# Designing a minibinder for a YceI-like protein

The target is a lipid/polyisoprenoid-binding YceI-like domain-containing protein from Bacillales.

Target sequence: MSNINWEVDQDHSSVEFSVTHLMINRIKGVFEHFQASLSFDPNDLTTLDIQASIDANSITTRQPQRDEHLRSGDFLHAAKYPVIAFQTTSCILTGERQYELEGNLTLHGVTKPVTFHTVFEGLNKDPRGRERAGFHSTASIGRNEFGLTFNSPLETGGMIVGNEVRIELYIEAIKIE

Starting binder sequence: RRRYRAERLRRFIPKSVKENPEIRELYDENDDPILEFDVDGVRYRLHFRDGRMIGLELEGEDGEITARLYRRR

Backbone model:
Amino acid sequence: MSNINWEVDQDHSSVEFSVTHLMINRIKGVFEHFQASLSFDPNDLTTLDIQASIDANSITTRQPQRDEHLRSGDFLHAAKYPVIAFQTTSCILTGERQYELEGNLTLHGVTKPVTFHTVFEGLNKDPRGRERAGFHSTASIGRNEFGLTFNSPLETGGMIVGNEVRIELYIEAIKIE
Amino acid sequence: RRRYRAERLRRFIPKSVKENPEIRELYDENDDPILEFDVDGVRYRLHFRDGRMIGLELEGEDGEITARLYRRR
């Protein structure tokens, strides 16, 4: 068997997002709880296969009233759609340690294909001898495509909250023997 | 051995759902585990193989399924 199995270390990983606010700023947030299984051949990262689940209720922008609104029926509707999921469909080498990772993202009960621009940061061992793999990934999605359409227009044009959601992932995964 | 694996598979269920006593452990025709639960009228099915989550299905109140195909080896 050439593929090795890994699990994300939630304590050393982050799932981050940002959106524009009033067209002059970006509001950043994270999801604090998530799980992912990875499988890949360390000598051929195009074999990368990921299945992930994110707890929609774990969203935080460190502003409690905004976080409650983000969890509400105006946005994530986390009481009804607590599972955000991602399942890879392909991984293509695009440069030195760089990959286009395609997959299906389920968000707000809607599933759409999304591409993550992924850098394989490498392998190392932690002080307890466990093998770890590092990744950095980015993507951009349109929240309107997932039915997250709440917004208010500005009197000067544009919208209070932008459509583009930028996603940034910092991932450490631990090898499973 | 099924007991050990099923308990570990629950880690893929969000913390906000884990306290729901109605999480059901099912198995498909290949004896692969499925964890099934209902949230506010939506039925979730998490499909597993060899200890890994390989798929997700959602069935809404109107019977619409947002089915997700798991990857085949």

All structures here are predicted, and every binding outcome is computed from them rather than measured.

## The surface around target Lys80 and Pro82

In simulations of the complex, the Y44L/R68L variant is predicted to bind less favorably than the starting design, our reference. Binder Tyr44, on strand 3, hydrogen bonds to the backbone of target Lys80 and rests against Pro82 and Val83, while binder Arg68 only grazes target Thr111. The variant cannot be placed reliably, so its new contacts are unknown. Leucine lacks tyrosine's ring and hydroxyl, a plausible cost, although either mutation could contribute.

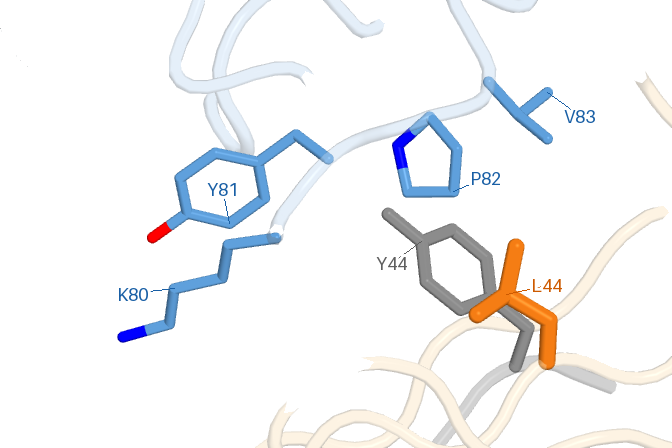
Y44L near target Lys80, Pro82 and Val83, with the old side chain in gray, the new one in orange and target residues in blue. In every panel, a dashed line is a polar contact in that particular model; the text counts only contacts that most of the models share.

Consider S16R/Y44F, which is predicted to worsen binding. Binder Ser16, on helix 2, hydrogen bonds to target Asn57, and arginine may be too long to do the same. Phenylalanine keeps the ring of binder Tyr44 but has no hydroxyl for the target backbone. Both polar links are thus at risk, though the modelled complex is too uncertain to show their fate.

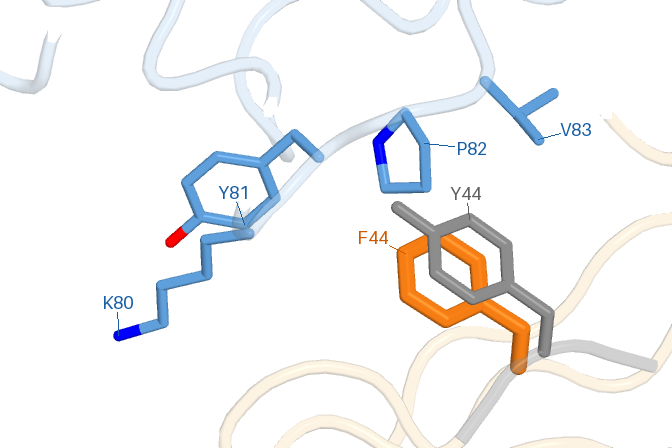
Y44F beside target Lys80, Tyr81, Pro82 and Val83.

The computed outcome of V39M/L58K is a less stable complex. Binder Val39, on strand 2, sits against target Lys80 and Pro82, and binder Leu58, on strand 4, brushes target Thr106 and Gly109. No dependable arrangement emerges for the variant. Methionine may fit poorly where compact valine sits, or the new charge may disturb strand 4.

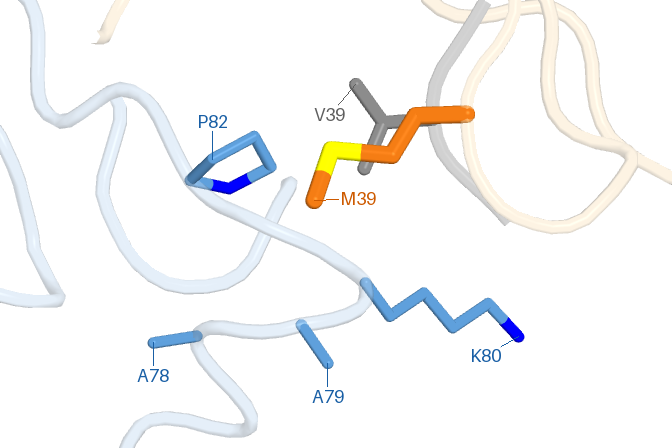
V39M with target Ala78, Ala79, Lys80 and Pro82.

For the binder carrying P14Y/V39M, predicted association is disfavored relative to the reference. Binder Pro14 lies in a loop against target Asp55, Pro82 and Val83, sharing Pro82 with binder Val39. Both replacements are larger, and tyrosine also frees a backbone that proline restrains. Crowding or a looser loop could explain why the binder has no well-defined position.

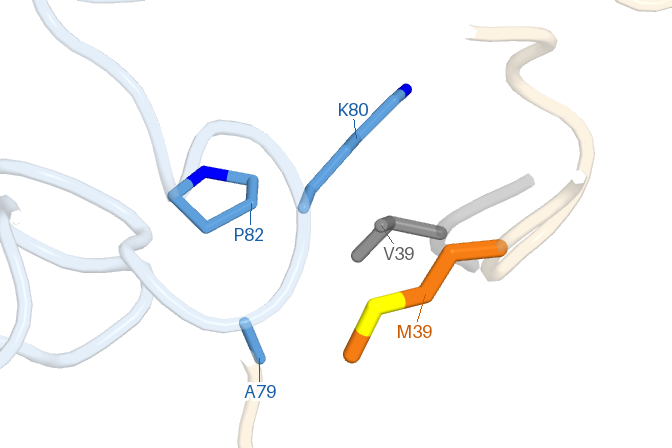
V39M next to target Ala79, Lys80 and Pro82.

With I13L/V39L in place, the binder is expected to underperform the reference. The binder's loop residue Ile13 has no persistent target contact, so any effect there is probably indirect. Leucine at binder position 39 stays hydrophobic but, like methionine, is longer than valine. The docking is again uncertain, and the pattern suggests limited room beside target Lys80 and Pro82.

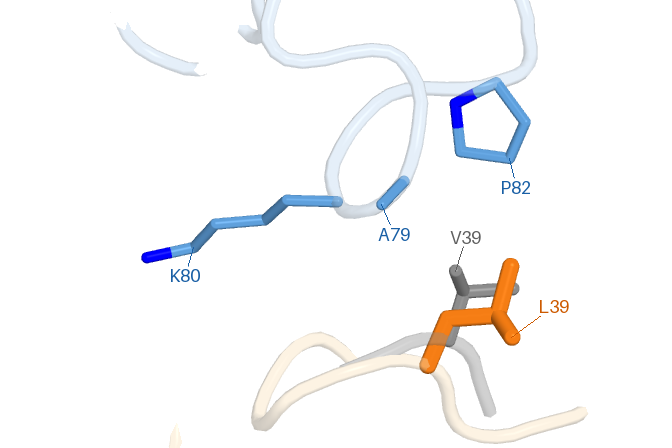
V39L alongside target Ala79, Lys80 and Pro82.

## The binder's helices and fourth strand

In simulations, the S16R/I54R variant is predicted to bind less favorably than the reference. It replaces the binder serine that bonds to target Asn57, along with Ile54, a strand 4 residue in light contact with target Gln51 and Gln87. Long, charged arginines may be hard to accommodate at either site, but the model offers no trustworthy geometry to check.

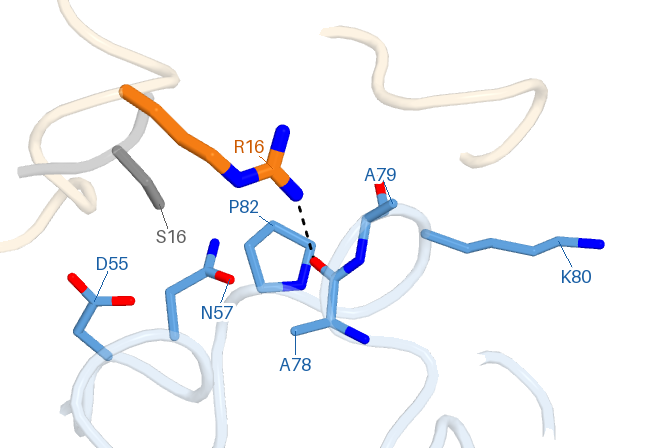
S16R among target Asp55, Asn57, Lys80 and Pro82.

Consider F12L/S16A, which tends to weaken modelled binding. Binder Phe12, on helix 1, lies against target Gln35 and Ala36 and makes a backbone hydrogen bond to target Ser53. Leucine offers less flat packing surface, and alanine lacks the hydroxyl that binder Ser16 offers to target Asn57. Either loss could matter, and the variant's placement is unresolved.

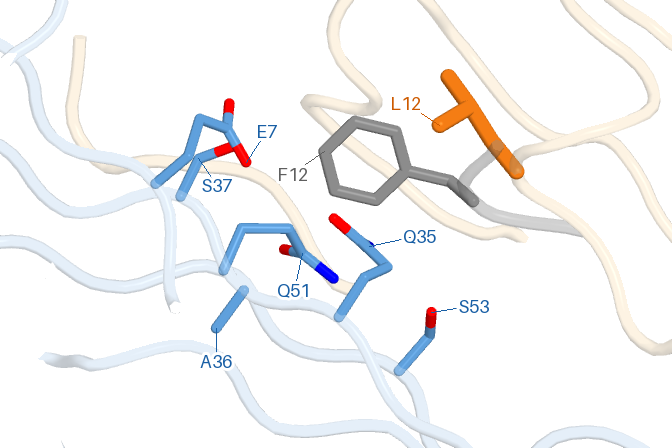
F12L near target Gln35, Ala36 and Ser53.

The predicted outcome of D31G/I54V is a complex of about the same stability, and the mutations are not carried forward. Binder position 31, on strand 2, makes no lasting target contact as either aspartate or glycine. Binder Val54 still skims target Gln87 but loses isoleucine's faint contact with Gln51. These positions appear to contribute little to the interface, which may explain why smaller residues are tolerated.

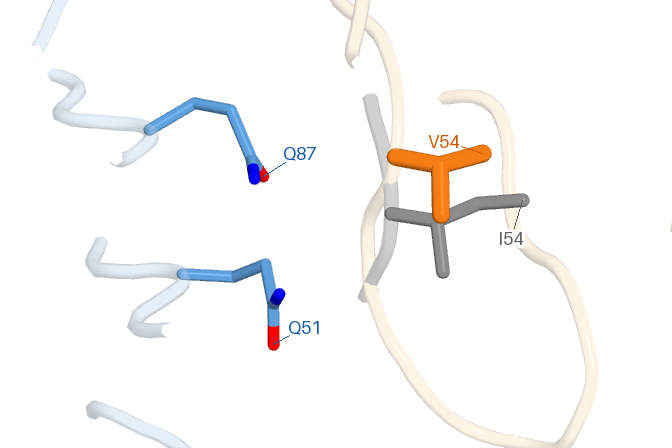
I54V with target Gln51 and Gln87.

For the binder carrying S16E/I54V, computed association is less favorable than for the reference. Because I54V is tolerated in the previous variant, suspicion falls on S16E, although it is not tested alone and the new contacts cannot be assigned. Arginine, alanine and glutamate at binder position 16 all accompany poorer predictions. That points to a need for a small hydrogen-bonding partner for target Asn57, more than to any preference in charge.

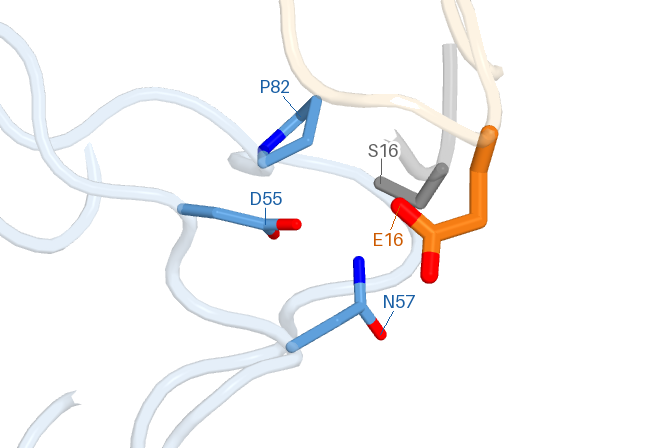
S16E beside target Asp55, Asn57 and Pro82.

## The target surface from Asp49 to Pro82

With M53Y/R71S in place, the binder is predicted to outperform the reference by a wide margin, and this variant becomes the new reference. Binder Met53, on strand 4, rests against target Gln51 and Ala52. Tyrosine keeps that packing and extends it to target Ser53, adding hydrogen bonds to target Gln51 and Ser53 and a backbone hydrogen bond to target Ser37. A flat ring tipped with a hydroxyl seems well suited to these mostly polar strand residues.

In the binder's terminal loop, Arg71 forms a salt bridge with target Asp49, lies against Thr88 and Thr89, and bonds to the Thr89 backbone. Ser71 trades these for a hydrogen bond to target Asp49 and a backbone hydrogen bond to Gln87. Elsewhere, binder Leu69 gains contact with target Phe86, while binder Phe12 loses its backbone bond to target Ser53. The gain belongs to the pair of mutations, since neither is tested alone.

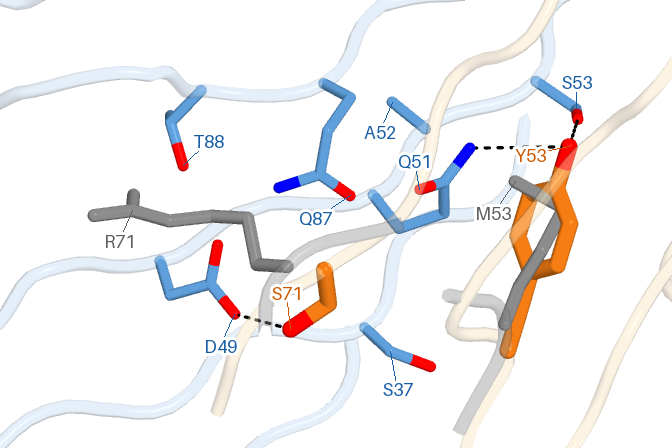
M53Y/R71S with target Ser37, Asp49, Gln51, Ser53 and Gln87.

In simulations, the V17E/S71F variant shows far less favorable predicted binding than the new reference. Binder Val17, on helix 2, makes a nonpolar contact with target Pro82, where burying a charge would probably be costly. Phenylalanine at binder position 71 cannot replace serine's side-chain bond to target Asp49. Both explanations are inferences, as no reliable binding mode is found.

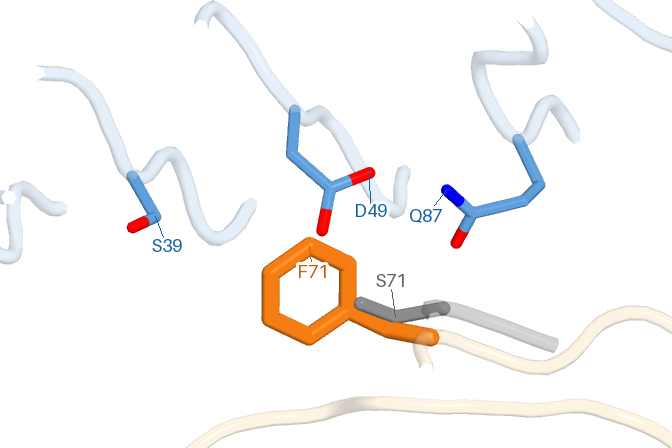
S71F, with the variant laid onto the earlier design's pose, near target Ser39, Asp49 and Gln87.

Consider Y44V/R73L, which greatly worsens predicted binding. Arg73, the binder's last residue, hydrogen bonds to the backbone of target Thr47 and lies along Thr47 and Asp49. Leucine has no polar group to offer there, and valine lacks both the reach and the hydroxyl of binder Tyr44. Weakening separate anchors at once may be why the binder's position becomes uncertain.

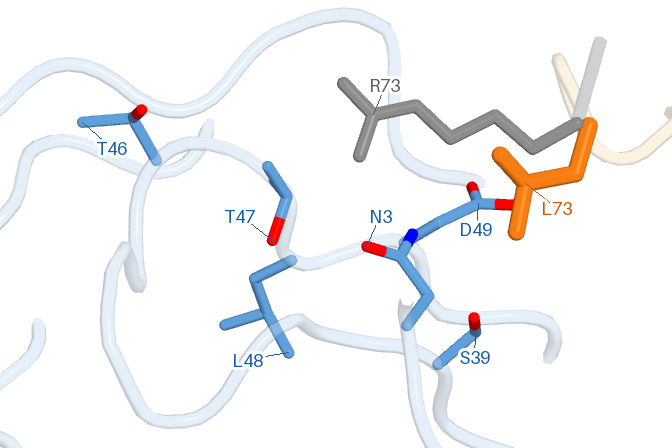
R73L near target Thr46, Thr47, Leu48 and Asp49.

The modelled outcome of Y53L/S71R is a much less stable complex. The variant restores the binder's original Arg71 and puts leucine where Tyr53 offers a ring and hydroxyl to target Gln51 and Ser53. Its contacts cannot be read with confidence. The result supports the value of binder Tyr53 and Ser71 together, but still does not separate their contributions.

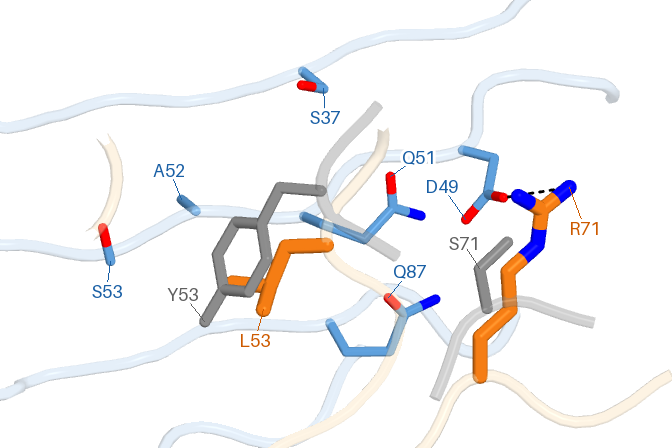
Y53L/S71R beside target Asp49, Gln51, Ser53 and Gln87.

## The binder's strands across the target face

For the binder carrying L58K/L69N, predicted association is strongly disfavored relative to the reference. Binder Leu69, on strand 5, nestles against target Ala85, Phe86, Gln87 and Asn104, whereas binder Leu58 only just reaches target Thr106 and Gly109. Polar replacements may cost packing at the interface or within the binder's own sheet. Without a settled structure, these possibilities remain open.

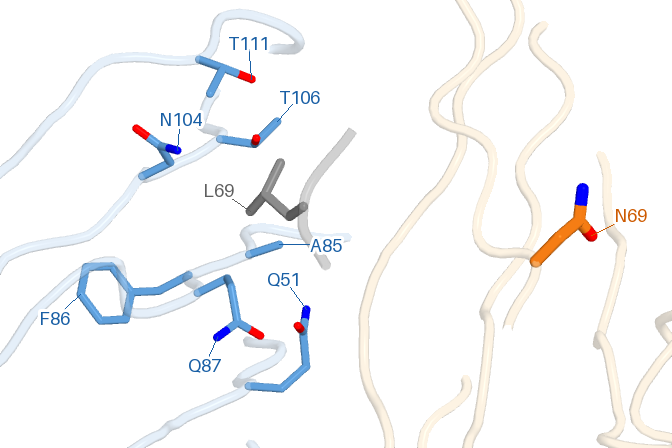
L69N, with the variant superimposed on the earlier design's pose, near target Ala85, Phe86, Gln87 and Asn104.

With V17Y/L69Q in place, the binder falls far behind the reference in the predictions. Tyrosine may be too bulky where binder Val17 meets target Pro82. Glutamine, like asparagine, puts an amide where binder Leu69 supplies hydrocarbon. The placement is again unreliable, but both variants are consistent with a preference for a nonpolar residue at position 69.

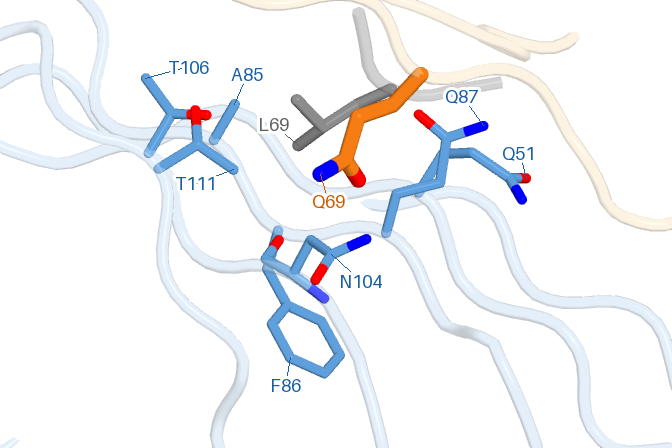
L69Q among target Ala85, Phe86, Gln87 and Asn104.

In simulations, the E7R/L56I variant is predicted to bind far more favorably than the reference and takes its place. Binder Leu56, on strand 4, makes only glancing contact with target Gln51, Val83 and Ala85, while Ile56 settles against Val83 and Ala85. Isoleucine branches closer to the backbone, which may fit this small hydrophobic patch better. Binder position 7, on helix 1, has no consistent target contact before or after, so contacts do not explain any effect it has. Its charge reversal could still matter, and the credit stays with the pair.

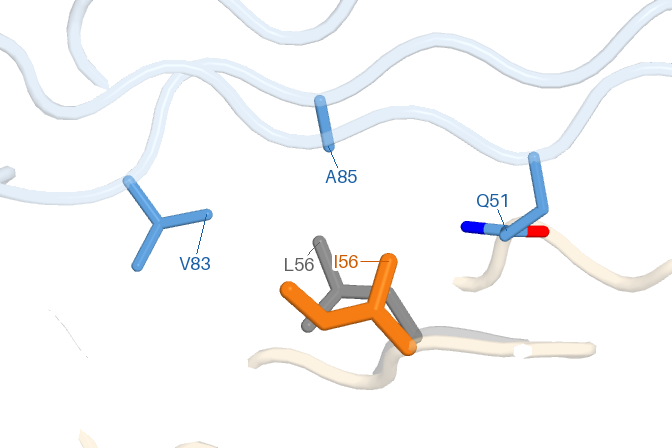
L56I with target Gln51, Val83 and Ala85.

Consider V39W/Y44I, which is expected to weaken binding sharply against this reference. Both original binder residues meet target Lys80 and Pro82. Tryptophan adds considerable bulk at position 39, while isoleucine removes the ring and hydroxyl at position 44. The model finds no convincing fit, in keeping with the earlier mutations at these positions.

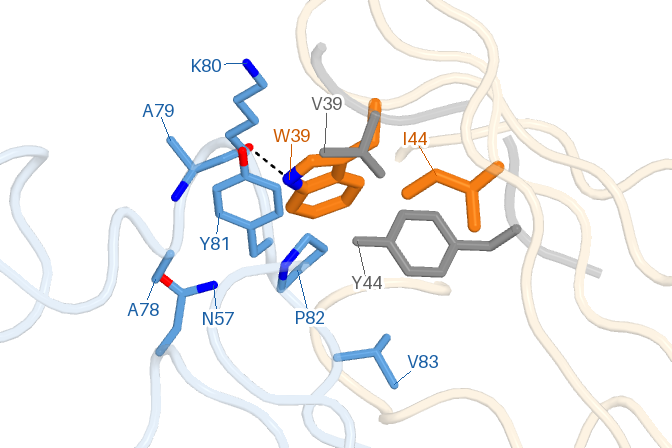
V39W/Y44I near target Lys80, Tyr81, Pro82 and Val83.

The computed outcome of G55A/A67L is a greatly destabilized complex. Binder Gly55, on strand 4, lightly touches target Gln51, and binder Ala67, on strand 5, grazes target Thr106 and Thr111. Such slight contacts do not explain so large a loss, and the variant's geometry is unresolved. Both mutations add volume, so these positions may need to stay small for the binder to fold or approach closely.

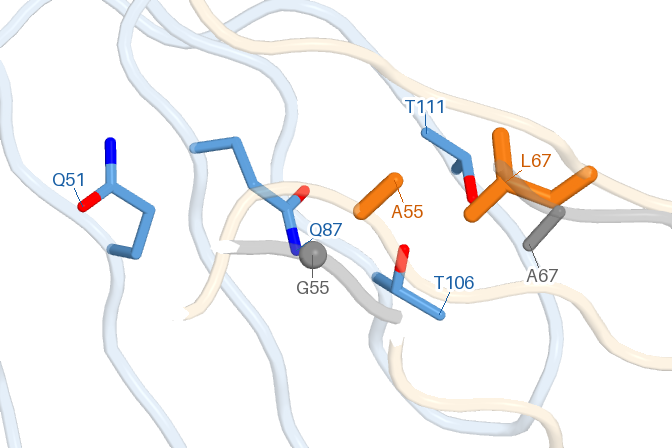
G55A/A67L with target Gln51, Gln87, Thr106 and Thr111.

## The interface as a whole

The best design carries E7R/M53Y/L56I/R71S. It is predicted to bind far better than the starting design, with a confidently modelled interface.

Final binder sequence: RRRYRARRLRRFIPKSVKENPEIRELYDENDDPILEFDVDGVRYRLHFRDGRYIGIELEGEDGEITARLYSRR

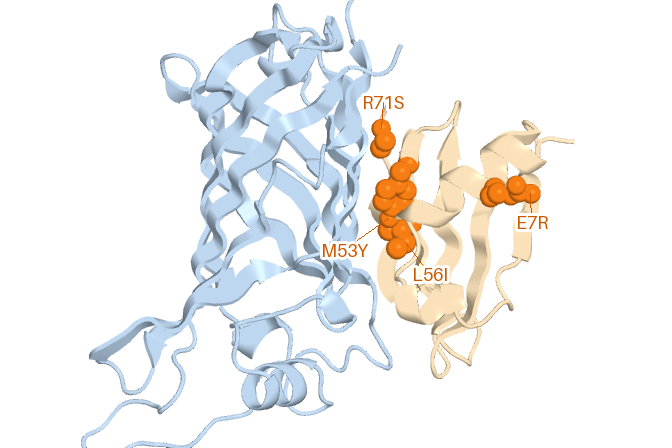
The whole final complex, with the target in pale blue, the binder in pale orange and the side chains that differ from the start as orange spheres.

The predictions favor a binder that surrounds target Pro82 with compact nonpolar residues, here Pro14, Val17 and Val39, together with Tyr44 for packing and a bond to the target Lys80 backbone. Along the target's strands, they favor tyrosine at binder position 53 against target Gln51, Ala52 and Ser53, isoleucine at 56 against target Val83 and Ala85, and leucine at 69 around target Phe86.

Polar links complete the modelled interface: binder Ser16 to target Asn57, binder Ser71 to target Asp49 and Gln87, and binder Arg73 to target Thr47. Binder Phe12 supplies aromatic packing against target Gln35, and binder Arg11 forms a salt bridge with target Glu7 that no variant tests.

Because the mutations come in pairs, each single-position preference is an inference. Taken together, the predictions argue against enlarging binder positions 14, 17, 39, 55 and 67, replacing Ser16, Tyr44, Tyr53 or Ser71, and putting polar residues in place of Val17, Leu58 or Leu69. They favor close nonpolar packing, with hydroxyl groups wherever the target offers a nearby hydrogen-bonding partner.